The target is a PAAR domain-containing protein from Burkholderia contaminans.

Target sequence: MQDIVCEGDMTDHGGVVMQGFANSDLNGRKIAGLGHLVSCPKCKGVFPIAEGSPSYDIDGVPVALHNMKTSCGASLIAGGSHGSVG

Starting nanobody, numbered sequentially along the chain: EVQLVESGGGLVQPGGSLRLSCAASGRTSRVVTVGWYRQAPGKGRELVAGITVREGETGYADSVKGRFTISRDNAKNTLYLQMNSLRPEDTAVYYCAFYSPVRGSGPYKLYVYWGQGTLVTVSS

Here is the predicted structure of the unmutated complex.
């Protein structure tokens, strides 16, 4: 079971997910998906989420899950139990 | 395929403004995020601003926040970057980028389409 990543969640590079879907949230935080932007202090830039769920999407955009990568190679860390997909 | 044509670069004095455009053609219906990158001399390419296609949500690098504005013309597949209060450190080649999902046996991945770049020089 992999936790859903949301806006505000961190990466293993110390980065922060900056964006999420406007109308889809868990516990008041927007769900993040493929292409949404993540800051990265280690790589000194802003980088899109580069992986997405093969089985769950919102409006055709795959949802981002725990341990998926950004384009700079950072791993997304779901910030607690926001929800899960299998 | 997606083809991208950038315009609007040039020489400008510090404090000045420029507006960059990126006209997209081809199969843009699957694009999920679009953005502007820049590459300054001696540095890597960095994302300056991005916007999600469906939501219109924007993100900016800290170095340009409050000075640059990204926008899209929904009808024309055109991406813009309005650059105000320009500084010498904004000197770079600016690229537009369009991101599409790519199918595979595992997770979806992103494919990125790049433009050829347009040079912005901020100098007195």
């Amino acid at each position: 079971m992999q936790d859903i990543v949301c806006e505000g969640d961190m990466t293993d590079h110390g980065g922060v997910v900056m964006q999420g879907f406007a109308n889809s949230d868990l516990n008041g935080r927007k769900i993040a998906g493929l292409g949404h932007l993540v800051s990265c202090p280690k790589c000194k830039g802003v980088f899109p989420i580069a992986e997405g769920s093969p089985s769950y999407d919102i409006d055709g955009v795959p949802v981002a899950l725990h341990n998926m990568k950004t384009s700079c190679g950072a791993s997304l860390i779901a910030g607690g139990s926001h929800g899960s997909v299998g | 395929e997606v083809q991208l044509v950038e315009s609007g670069g040039g020489l400008v004095q510090p404090g000045g403004s420029l507006r960059l455009s990126c006209a997209a053609s081809g199969r843009t219906s699957r694009v999920v995020t679009v953005g502007w990158y820049r590459q300054a001399p001696g540095k890597g390419r960095e994302l300056v601003a991005g916007i999600t296609v469906r939501e219109g949500e924007t993100g900016y690098a800290d170095s340009v926040k409050g000075r640059f504005t990204i926008s899209r013309d929904n009808a024309k597949n055109t991406l813009y970057l309005q650059m105000n209060s320009l500084r010498p450190e904004d000197t770079a080649v600016y690229y537009c980028a369009f991101y599409s999902p790519v199918r595979g046996s595992g997770p979806y991945k992103l494919y990125v389409y790049w433009g050829q770049g347009t040079l912005v020089t901020v100098s007195s």

All structures and binding outcomes here are computed predictions, not measurements.

With G50K + Y108L, the modelled interaction gets much weaker, and no reliable pose emerges. The nanobody's Gly50 (CDR2) only grazed target Leu37, while its Tyr108 (CDR3) lay against target Gly52, Pro54 and Pro62. Lysine may not fit, or leucine may be a poor replacement for the flat ring.

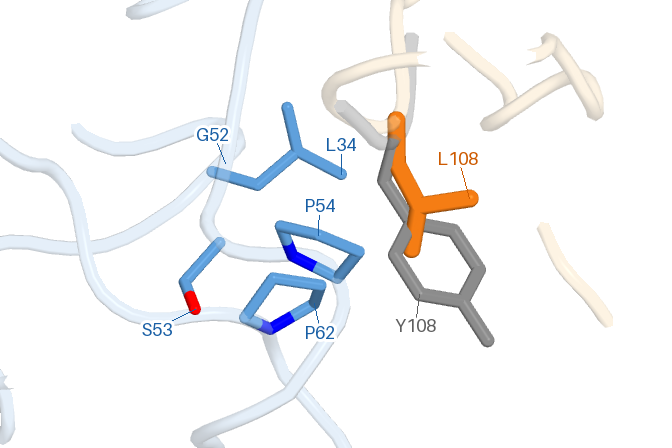
Y108L near target Gly52, Pro54 and Pro62, with the old side chain gray, the new one orange and target residues blue. Dashes in these pictures mark polar contacts in a single prediction; only those that persist from model to model count as bonds in the text.

E55N, in CDR2, is predicted to be strongly deleterious. The glutamate only brushed target Phe21, Ala22 and His36, yet with asparagine the model cannot place the nanobody convincingly. Such light contacts don't explain the loss, though the negative charge may matter.

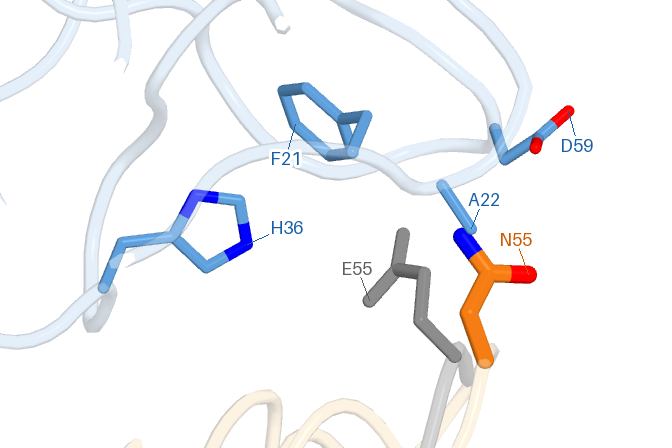
E55N beside target Phe21, Ala22 and His36.

T58S is expected to make a stronger binder. Removing a methyl group from this CDR2 residue costs its backbone hydrogen bond to target Gln19, and the serine only skims target Met18 and Leu37. However, the nanobody's Thr52 now hydrogen-bonds to that glutamine, so the loop may be settling differently. This becomes the best design so far.

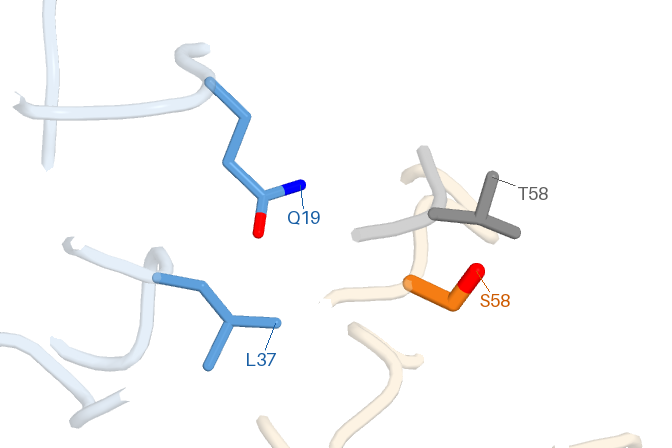
T58S with target Gln19 and Leu37.

Adding E57D is predicted to be neutral. Both acids rest against target Gln19, so the shorter CDR2 side chain seems sufficient. The nanobody's Lys109 gains contact with target Glu51, while its Thr52 loses the new hydrogen bond. The substitution is not kept.

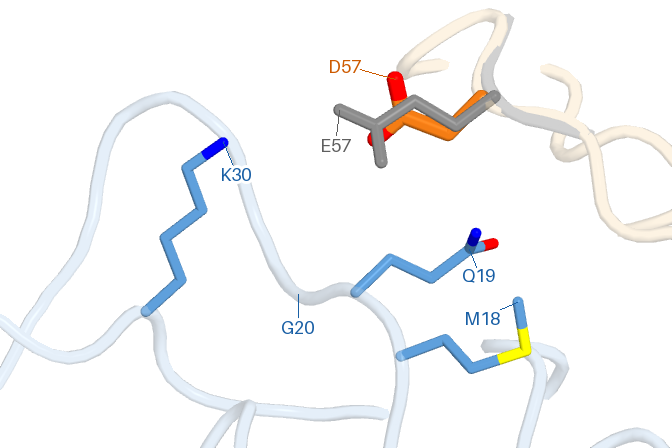
E57D near target Gln19 and Lys30.

E55D + E57D + P107Y makes the modelled interaction much stronger. In CDR2, Glu55 had been hydrogen-bonding to target His36, whereas Asp55 bonds to the backbone of target Ala22, as the nanobody's Arg54 now does too. Asp57 adds a backbone hydrogen bond to target Gln19. In CDR3, Tyr107 keeps proline's contact with target Glu51 and adds a hydrogen bond, which proline's side chain cannot offer.

E57D alone made no difference, which points toward the other two or the combination. All three are carried forward.

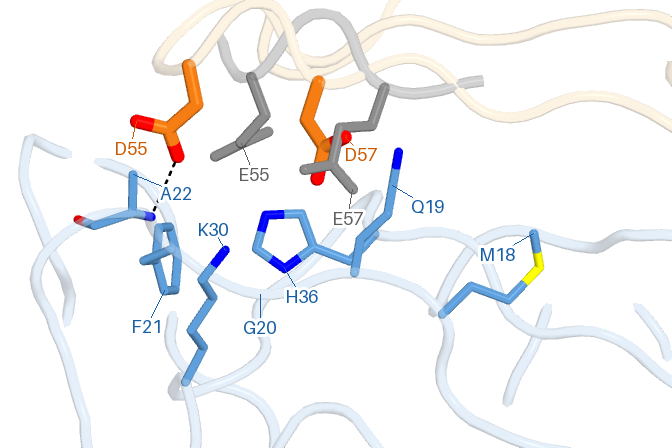
E55D + E57D with target Gln19, Ala22 and His36.

With D57R, the nanobody is far less likely to bind, by the model, and has no dependable pose. The aspartate sat against target Gln19, and the starting glutamate formed a salt bridge with target Lys30. A long, positive side chain plausibly clashes with that lysine's charge.

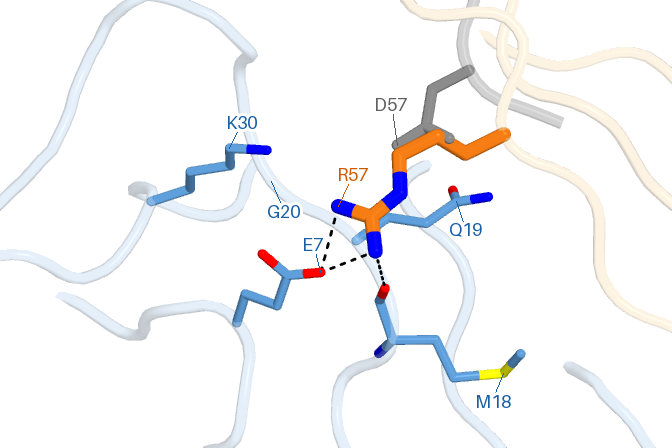
D57R near target Gln19 and Lys30.

P101L + L110R, both in CDR3, is expected to give a much weaker binder, and the model finds no convincing complex. Pro101 touched target Leu34. Leu110 nestled among target Leu34, Gly35, Pro48 and Ala50, with a backbone hydrogen bond to the alanine. Putting a charge into that nonpolar patch is the likelier problem, although replacing the proline could contribute.

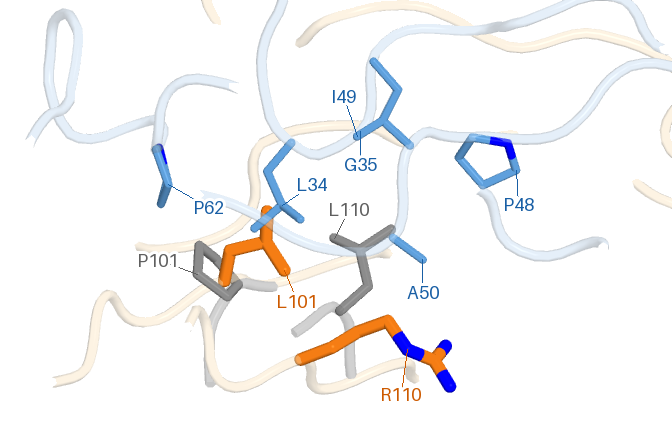
P101L + L110R laid onto the earlier design's pose, with target Leu34, Pro48 and Ala50.

The modelled interaction also weakens sharply with T33V + D55M + Y99P, leaving the pose uncertain. Thr33 (CDR1) and Asp55 hydrogen-bonded to the target backbone at Gly35 and Ala22, respectively, and Tyr99 (CDR3) leaned on target Pro48. This design removes both polar groups and the ring at once, so any of them could be responsible.

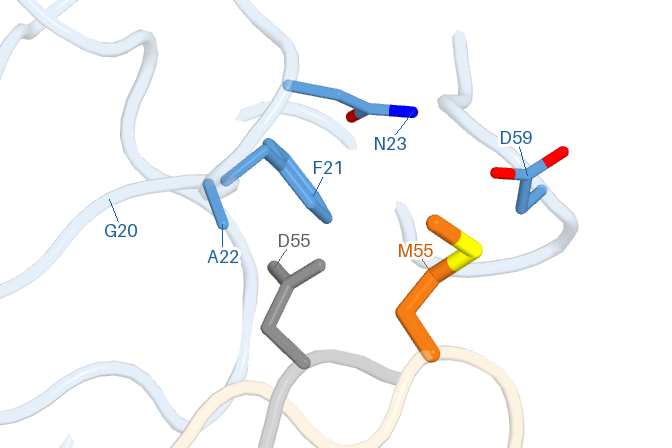
D55M beside target Phe21 and Ala22.

D55T + S58A + P101F is predicted to be highly deleterious. No trustworthy pose remains to inspect. Ser58 hardly reached target Gln19, so better suspects are the lost carboxylate beside target Ala22 and the bulky phenylalanine where proline met target Leu34.

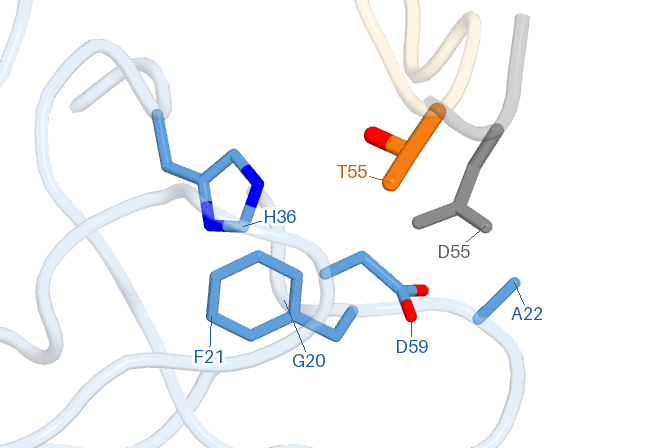
D55T near target Phe21, Ala22 and His36.

Y108F leaves the modelled interaction essentially unchanged. Phenylalanine keeps the backbone hydrogen bond to target Gly52 and the contacts with target Pro54 and Pro62. Aromatic rings sit well against prolines, and the hydroxyl appears dispensable. The best design so far retains tyrosine.

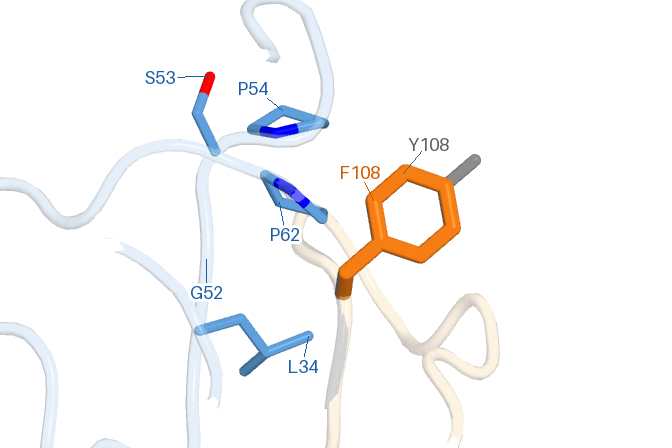
Y108F with target Gly52, Pro54 and Pro62.

V32L, in CDR1, is predicted to be neutral and is not adopted. Leucine keeps valine's contact with target Val61 and also reaches target Leu34, but the nanobody's Pro101 loses its own contact there. One hydrophobic contact seems simply to replace another.

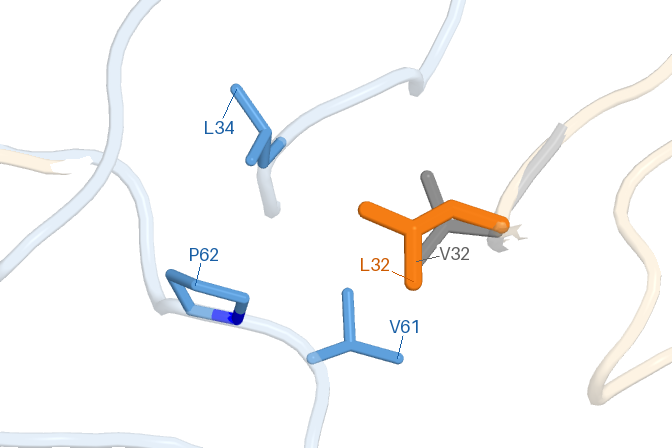
V32L near target Leu34 and Val61.

V32P + G106N + Y108F is expected to be a far weaker binder. Locally, little changes: Pro32 still meets target Val61, Asn106 (CDR3) grazes target Pro54 as glycine did, and Phe108 holds the ring's contacts. Elsewhere, the nanobody's Arg54 loses its hydrogen bond to target Ala22. Since Y108F was tolerated alone, adding a proline or removing a glycine may be straining the loops.

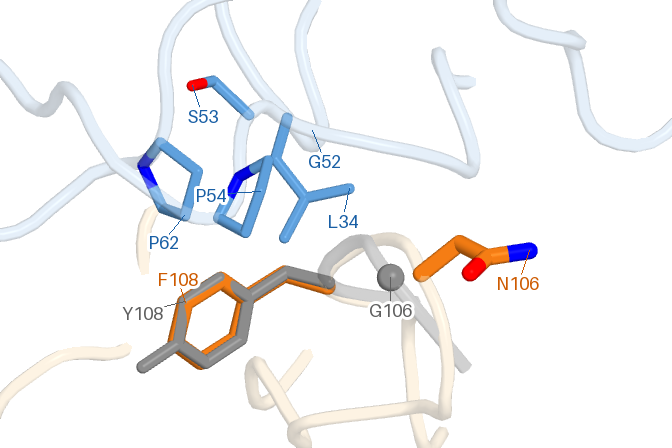
G106N + Y108F with target Gly52, Pro54 and Pro62.

By the model, T52N makes binding much less likely. The CDR2 threonine was only just in contact with target Gln19 and His36, while asparagine presses against the histidine and hydrogen-bonds to it. Meanwhile, the nanobody's Arg54 loses both its contact with target Phe21 and its bond to target Ala22. The new bond may come at the cost of a better loop position.

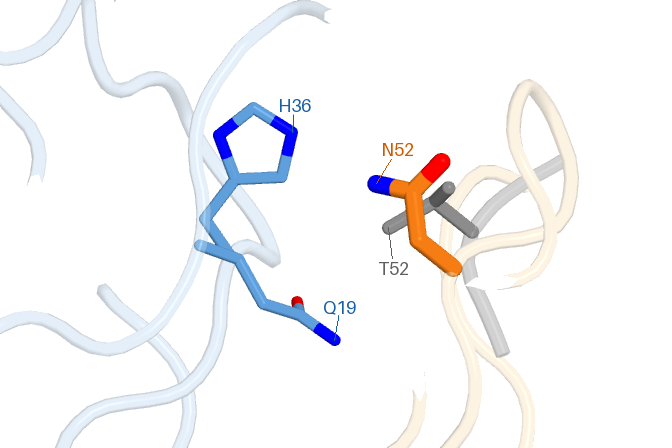
T52N with target Gln19 and His36.

For D55G + D57K, the modelled interaction gets far weaker. Gly55 gives up aspartate's hold on target Ala22, and the nanobody's Arg54 again lets go of target Phe21 and Ala22. Lys57 stays against target Gln19 but now hydrogen-bonds to the backbone of target Met18 instead. The result fits a preference for acids at both positions, without separating their effects.

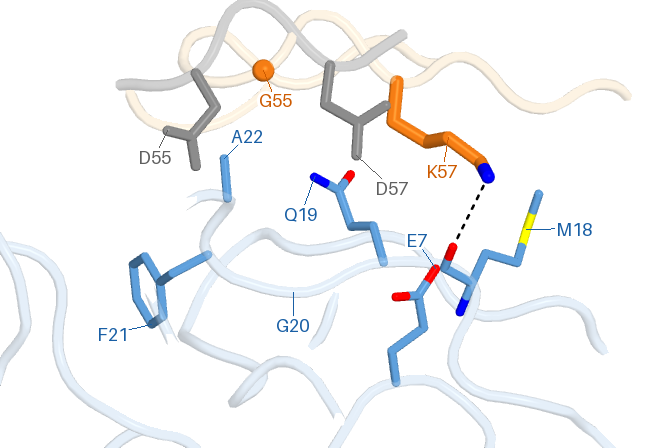
D55G + D57K near target Met18, Gln19 and Ala22.

G56D + Y111E is predicted to be beneficial and becomes the best design so far. Neither position 56 (CDR2) nor 111 (CDR3) makes steady contact with the target, before or after, so contacts don't explain the gain. Added negative charge or altered loop shape might, and neither substitution can be credited alone.

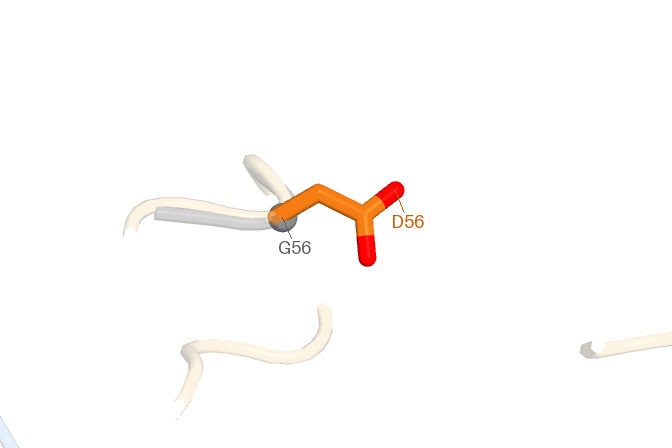
G56D, with no target residue close enough to be drawn.

K109Y, in CDR3, is expected to bind about as well. Lysine only brushed target Leu34 and Ala50, whereas tyrosine lies against target Glu51, and the nanobody's Tyr108 regains contact with target Gly52. These additions bring no predicted advantage, so lysine stays.

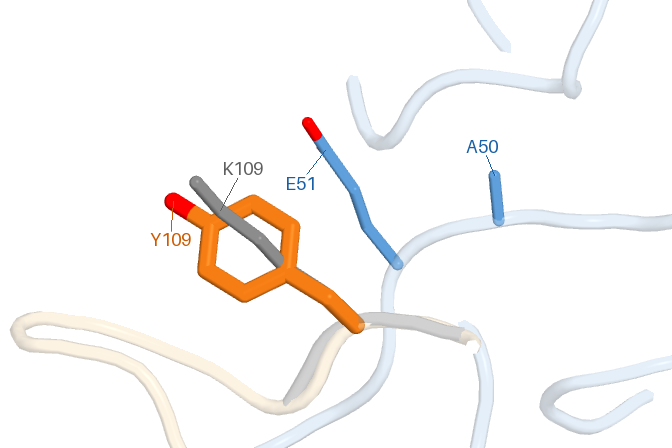
K109Y beside target Ala50 and Glu51.

With P101A + K109Y, the modelled interaction holds about steady. Alanine loosens proline's contact with target Leu34, Tyr109 skims target Leu34 and Ala50 as lysine did, and the nanobody's Tyr107 loses its hydrogen bond to target Glu51. Neither that bond nor the proline appears essential in this setting. The pair is not carried forward.

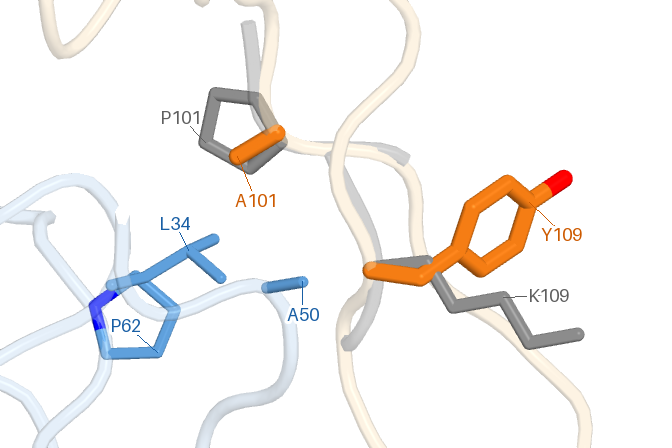
P101A + K109Y near target Leu34, Ala50 and Pro62.

The best design overall carries E55D + G56D + E57D + T58S + P107Y + Y111E. It is expected to be a much stronger binder than the starting nanobody, and its interface is modelled with confidence.

Final sequence: EVQLVESGGGLVQPGGSLRLSCAASGRTSRVVTVGWYRQAPGKGRELVAGITVRDDDSGYADSVKGRFTISRDNAKNTLYLQMNSLRPEDTAVYYCAFYSPVRGSGYYKLEVYWGQGTLVTVSS

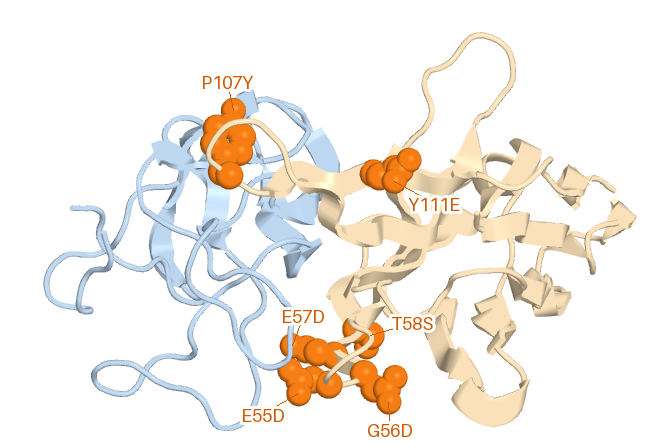
The whole final complex, with the target pale blue, the nanobody pale orange and side chains that differ from the start as orange spheres.

Against this target, the predictions favor an acidic CDR2, with Asp55 at the backbone of target Ala22 and aspartate or glutamate at 57 beside target Gln19. They also favor serine at 58, and threonine over asparagine at 52. The nanobody's Arg54 touches target Phe21, bonds to target Ala22 and forms a salt bridge with target Asp59.

The rest of the modelled interface is largely nonpolar contact and backbone hydrogen bonding. CDR3 places Leu110 among target Leu34, Pro48 and Ala50, tyrosine or phenylalanine at 108 against target Pro54 and Pro62, Tyr99 on target Pro48, and Tyr107 at target Glu51. In CDR1, valine or leucine at 32 meets target Val61, and Thr33 bonds to target Gly35. Framework Leu47 covers target Val46.

The predictions argue against a positive charge at nanobody position 57 and against losing the acid at 55. Charge at 110 and bulk at 50 or 101 also look risky, though these were tried only in combinations. Extra contacts are not enough by themselves, especially when Arg54 loses its grip in exchange.